Interviewer: What is the target?

Designer: A bacterial DUF1810 domain-containing protein. The site is mostly helical, with nonpolar side chains and a few acidic loop residues.

Interviewer: The target sequence is MRSDGFDLERFVSAQADSYQRVLAELTGGKKQSHWMWYIFPQIAGLGRSDMAQRYAIQSLAEAVAYRQHPILGPRLLTCCGLVVAVEGKTALEILGSGIDVQKFQSSMTLFALTADGESVFSAALDNYFAGEADTQTLVLLRK

The starting binder, a 77-residue minibinder, is QSSRSSEEREAAEKRIRSLKRLRKSLKSDAIELILAAEEEGGGGDKKLNRRIEAYFKAIAIVRKQIRKLRKFLKRNQ

Predicted structure:
Amino acid sequence: MRSDGFDLERFVSAQADSYQRVLAELTGGKKQSHWMWYIFPQIAGLGRSDMAQRYAIQSLAEAVAYRQHPILGPRLLTCCGLVVAVEGKTALEILGSGIDVQKFQSSMTLFALTADGESVFSAALDNYFAGEADTQTLVLLRK
Amino acid sequence: QSSRSSEEREAAEKRIRSLKRLRKSLKSDAIELILAAEEEGGGGDKKLNRRIEAYFKAIAIVRKQIRKLRKFLKRNQ
């Protein structure tokens, strides 16, 4: 699998040994290990760490390519769906920290823009953020 | 509160219980499809992925309906 002009393989490689753990944690309703950067990626310019920069999405075009990727697209949809399916918990209770809740909002804002109309990503924004997009993500995407 | 208001509250509570059962069933079905997709190489089958997406969209709708009914009950208690 290739994505010309984008290094999407960095995400596939990061998920290769961790994705089964991610599925188990989200099915159980609680994030317990460190994987936000490459499971719920966000637009470049929000994080300053090496991990945040390594797994930043550079543009809407890259986000579209990520969504269309035969491995990454379905995984993102599945992980988002599992979060939406958690009963009786806030995003903070599921994800464990305010930083990860902010990363999730930023990621769902980005990927909602790759869909025409309603999506599981916009449903996550509705469920956990009162339908509010991450304004910083929208500003960064206009560049 | 009126007898009409009491009937509306009772109907909302019954609907919430029904929607919770539906949500649980949809989640169970979605998890089964996720596990099947992983056995097939993690997302290569577009038909299976569309089915998974449909389940999560349905769960989101049910969750939204439950939230609306809970807001109604809170306002009318």

What are we judging by?

Designer: All structures and binding changes here are computed, with nothing measured at the bench. Each round is compared with the template, the best design so far.

Interviewer: The first round pairs E53I and R63H, on the binder's second helix.

Designer: Glu53 rests against the target's Leu77. Arg63 hydrogen-bonds to Tyr128 and the backbone of Val84 and Val86. Predicted binding is reduced, with no reliable pose. Either mutation could be responsible.

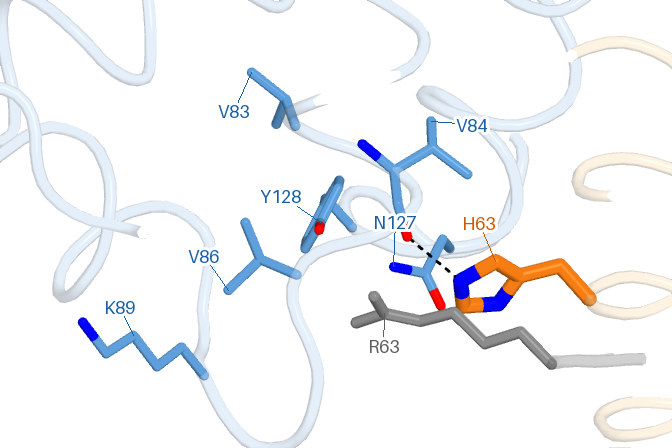
R63H near the target's Val84, Val86 and Tyr128, with the old side chain gray, the new one orange and target residues blue. Only one of the repeated predictions is pictured each time, with dashes for its possible hydrogen bonds; some don't hold up in repeat predictions, and the text doesn't count them.

Interviewer: What about K57I, on that same helix?

Designer: Lys57 grazes the target's Glu118 and Val120. Predicted binding is essentially unchanged. Isoleucine finds no lasting contact, and the lysine probably contributes little.

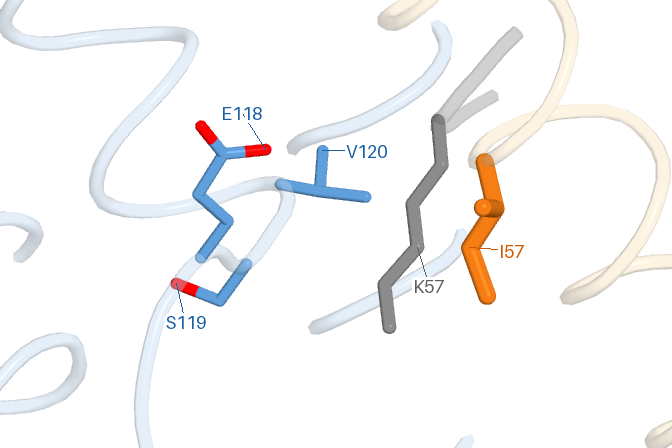
K57I beside the target's Glu118, Ser119 and Val120.

Interviewer: Next come K24N, G43M and F56S.

Designer: Lys24, on the first helix, brushes the target's Glu87, and loop residue Gly43 brushes Pro70 and Pro74. Phe56, on the second helix, lies against Thr78, Gly81 and Leu82. Predicted binding is greatly reduced, leaving no trustworthy pose. I suspect the lost ring, though it isn't isolated here.

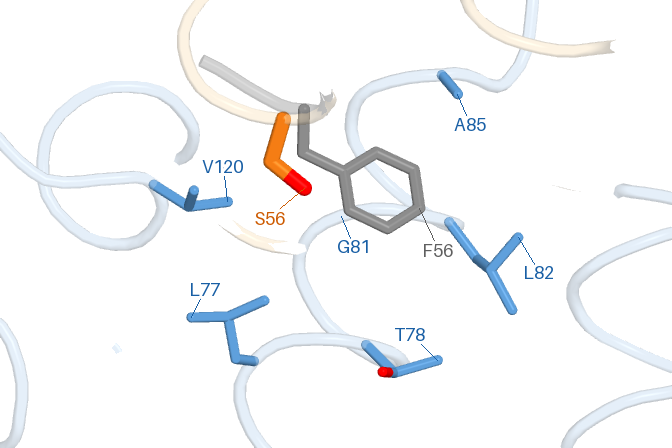
F56S, laid onto the earlier design's pose, near the target's Thr78, Gly81 and Leu82.

Interviewer: And E53A alone?

Designer: That shortens the glutamate touching the target's Leu77. It is predicted to diminish binding, and the pose is uncertain. Alanine may be too short to cover the leucine.

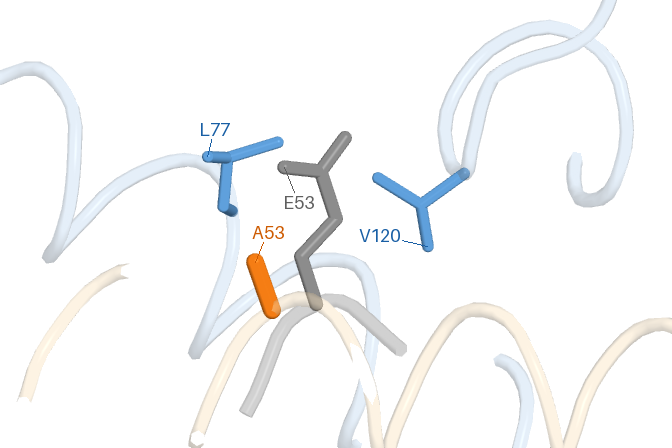
E53A near the target's Leu77 and Val120.

Interviewer: What does F56M do?

Designer: It replaces the ring over the target's Thr78, Gly81 and Leu82. Predicted binding falls sharply, without a dependable pose. Glycine has no side chain, so it probably leaves room that a flat ring fills better than flexible methionine.

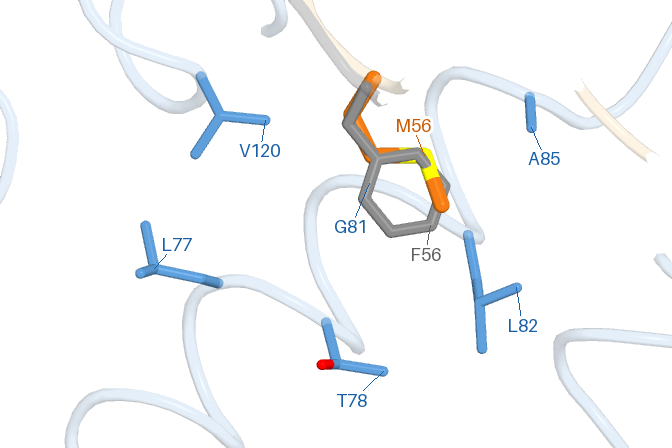
F56M facing the target's Thr78, Gly81 and Leu82.

Interviewer: How about I34L, on the first helix?

Designer: Ile34 nestles against the target's Leu23, Thr78 and Leu82. Predicted binding is much reduced, and no convincing pose emerges. Leucine is the same size but branches farther from the backbone, so shape seems to matter.

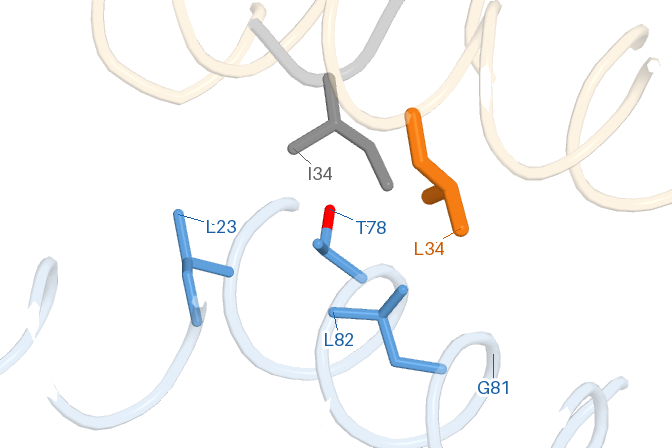
I34L among the target's Leu23, Thr78 and Leu82.

Interviewer: And G43M by itself?

Designer: Gly43 only skims the target's Pro70 and Pro74. The mutation is predicted to boost binding and joins the template. Methionine settles on Pro74, probably adding nonpolar contact that glycine cannot offer.

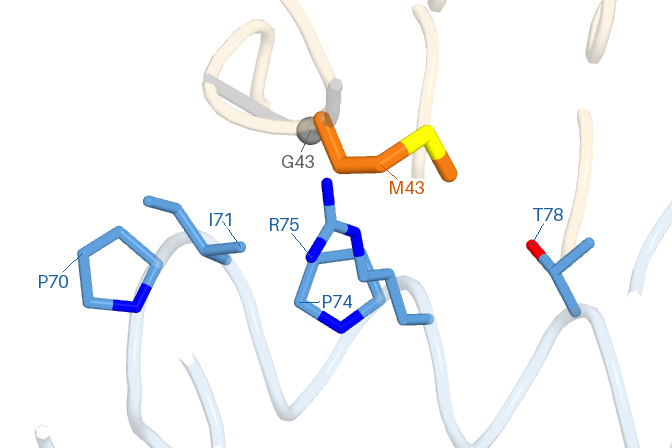
G43M near the target's Pro70, Pro74 and Thr78.

Interviewer: Then R63T?

Designer: Here Arg63 hydrogen-bonds to the target's Asn127 and the backbone of Val84 and Val86. Predicted binding is reduced. Threonine scarcely reaches Val84 and Asn127. The binder's Lys64 gains a salt bridge to Glu118, apparently too little to offset the lost bonds.

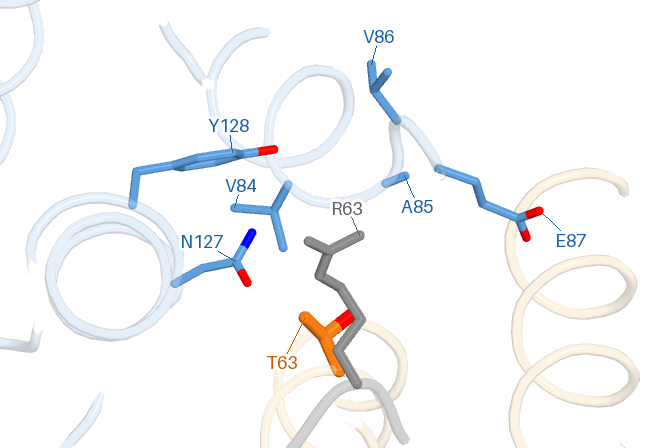
R63T near the target's Val84, Val86 and Asn127.

Interviewer: What happens with N49Q?

Designer: Asn49, on the second helix, leans on the target's Pro74. Predicted binding is improved, so the mutation stays. Glutamine keeps that contact, and the binder's Met43 now meets Thr78. The extra length may let both side chains settle better.

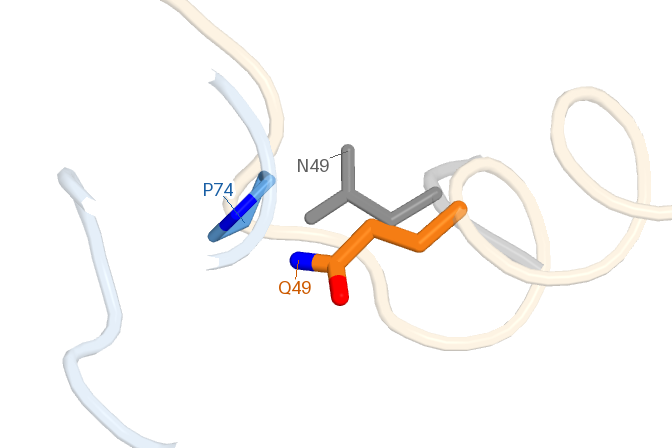
N49Q beside the target's Pro74.

Interviewer: This round combines S25K, E32A and K57I.

Designer: Ser25 and Glu32, on the first helix, have no stable target contact, while Lys57 grazes Glu118, Ser119 and Val120. Together they are predicted to boost binding, and all three enter the template.

Lys25 and Ala32 stay clear of the target, but Ile57 now sits against Glu118 and Ser119. The binder's Met43 rests on Pro74, Ile52 gains Leu77, and Glu53 hydrogen-bonds to Val120's backbone, while Glu38 loses Tyr19 and Phe56 loses Val120. The interface may have shifted a little. K57I alone was neutral earlier, so no single mutation gets the credit.

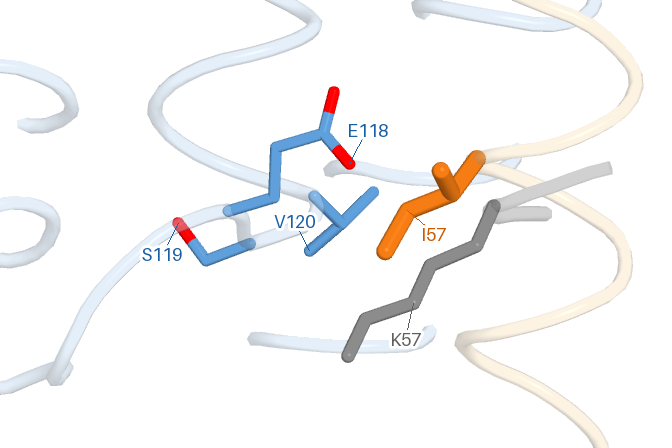
K57I with the target's Glu118, Ser119 and Val120.

Interviewer: What about K27R, F56Y and R63Y?

Designer: Lys27, on the first helix, touches the target's Ala85 and hydrogen-bonds to its backbone. Phe56 covers Gly81, Leu82 and Ala85, and Arg63 bonds to Val84, Val86, Asn127 and Tyr128. Predicted binding is greatly reduced, with no reliable pose. Tyr56's hydroxyl may not suit that nonpolar patch, but the effects can't be separated.

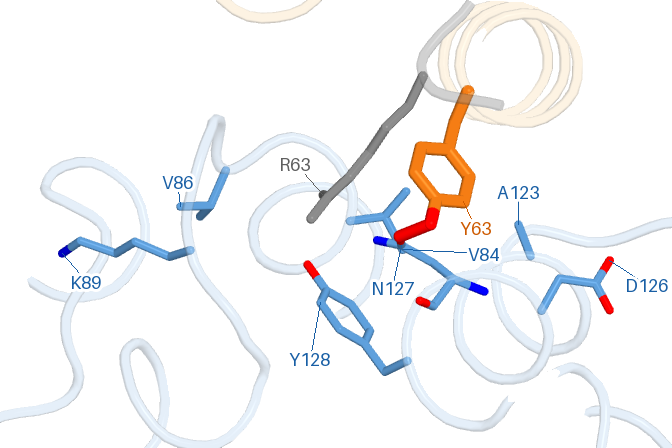
R63Y near the target's Val84, Val86, Asn127 and Tyr128.

Interviewer: And the charge reversal E13K?

Designer: Glu13, on the first helix, has no persistent target contact. Predicted binding stays about level. Lysine makes none either, so the position is probably too remote to matter.

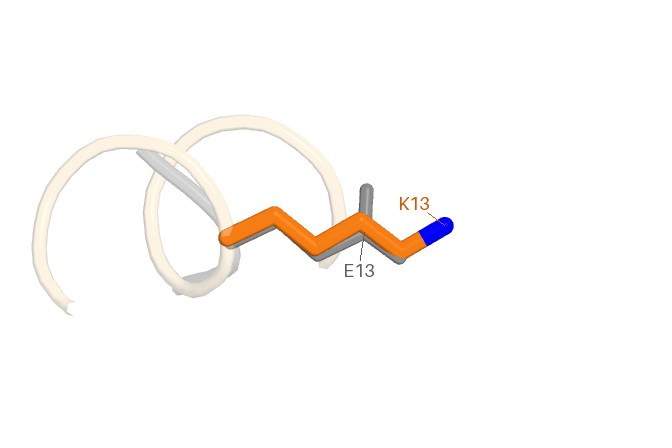
E13K, with no target residue close enough to draw.

Interviewer: Now A30V together with R63T.

Designer: Ala30, on the first helix, has no regular partner on the target. Arg63 still bonds to Val84, Val86, Asn127 and Tyr128. Predicted binding is improved, and both mutations carry forward.

Val30 makes no lasting contact and Thr63 only brushes Asn127, so the contacts don't explain this. R63T alone lowered predicted binding on an earlier template. Val30 or the intervening mutations may account for the difference.

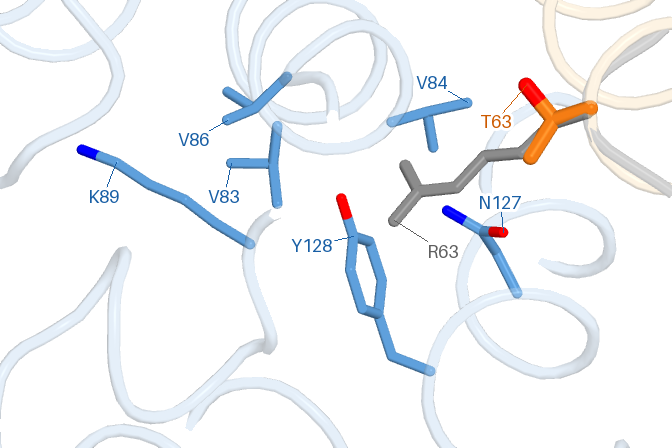
R63T beside the target's Val84, Val86, Asn127 and Tyr128.

Interviewer: What if E13K comes with V62I?

Designer: Neither Glu13 nor Val62, on the second helix, holds on to the target. The pair leaves predicted binding about the same. Their replacements don't engage it either, which probably explains that.

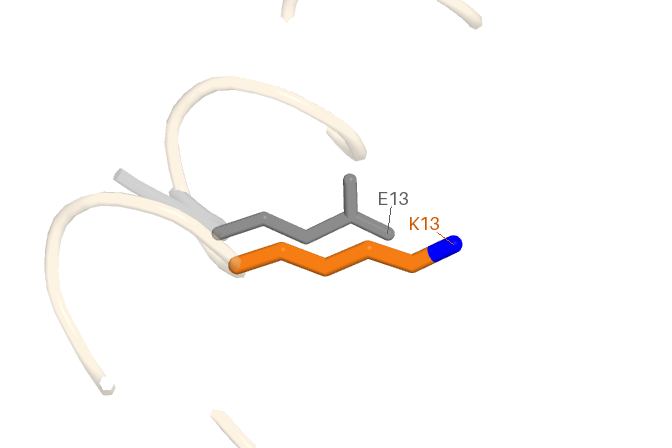
E13K, with no target residue within drawing range.

Interviewer: And F56Q?

Designer: Phe56 lies across the target's Gly81, Leu82 and Ala85. The mutation is predicted to diminish binding severely, and the pose becomes uncertain. A polar amide likely suits that surface poorly, and like serine and methionine it lacks the ring.

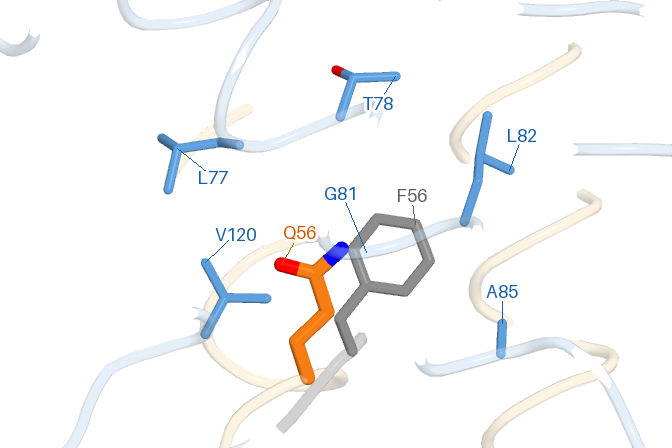
F56Q facing the target's Gly81, Leu82 and Ala85.

Interviewer: What do R23K and E53Q do?

Designer: Arg23, on the first helix, lies against the target's Glu87 and forms a salt bridge with it. Glu53 touches Leu77 and bonds to Val120's backbone. Predicted binding is reduced. Lys23 keeps the bridge but loses the packing, and Gln53 keeps Leu77 but loses the hydrogen bond. Either loss could matter.

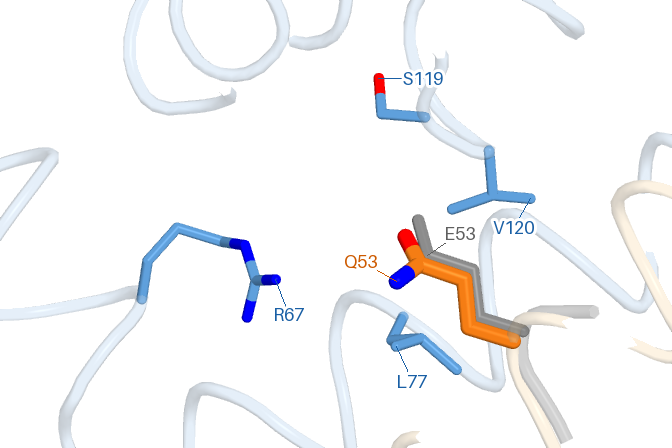
E53Q near the target's Leu77 and Val120.

Interviewer: Which design comes out best overall?

Designer: The template carrying S25K, A30V, E32A, G43M, N49Q, K57I and R63T. Its predicted binding is greatly improved over the start, with a confidently modelled interface.

Its sequence is QSSRSSEEREAAEKRIRSLKRLRKKLKSDVIALILAAEEEGGMGDKKLQRRIEAYFIAIAIVTKQIRKLRKFLKRNQ

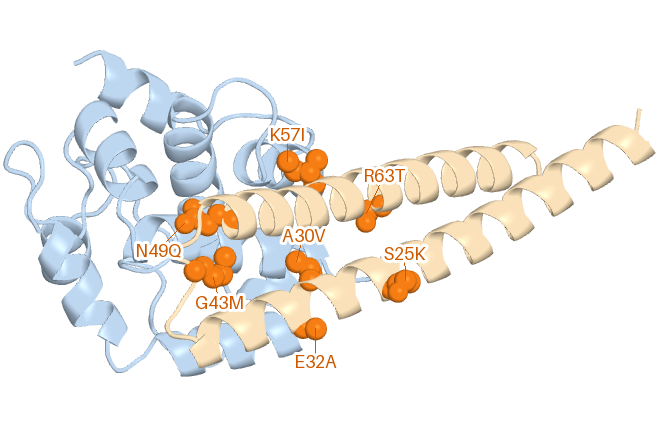
The final complex, with the target pale blue, the binder pale orange and side chains that differ from the start as orange spheres.

Interviewer: So what does this target want from a binder?

Designer: The predictions favor a closely fitted nonpolar center: the binder's Phe56 over the target's Gly81, Leu82 and Ala85, and Ile34 against Thr78. They also favor the longer side chains of Met43 and Gln49 at Pro74, and Glu53 reaching both Leu77 and Val120's backbone.

Around the edge, the best design keeps Arg23 paired with Glu87, Lys27 bonded to Ala85's backbone, Glu38 to Gln20 and Arg67 to Asn127, though none is tested alone. The value of Ile57 and Thr63 seems to depend on the rest of the binder. The predictions argue against removing the ring at 56, shortening the side chain at 53, or changing the branching at 34, even to leucine.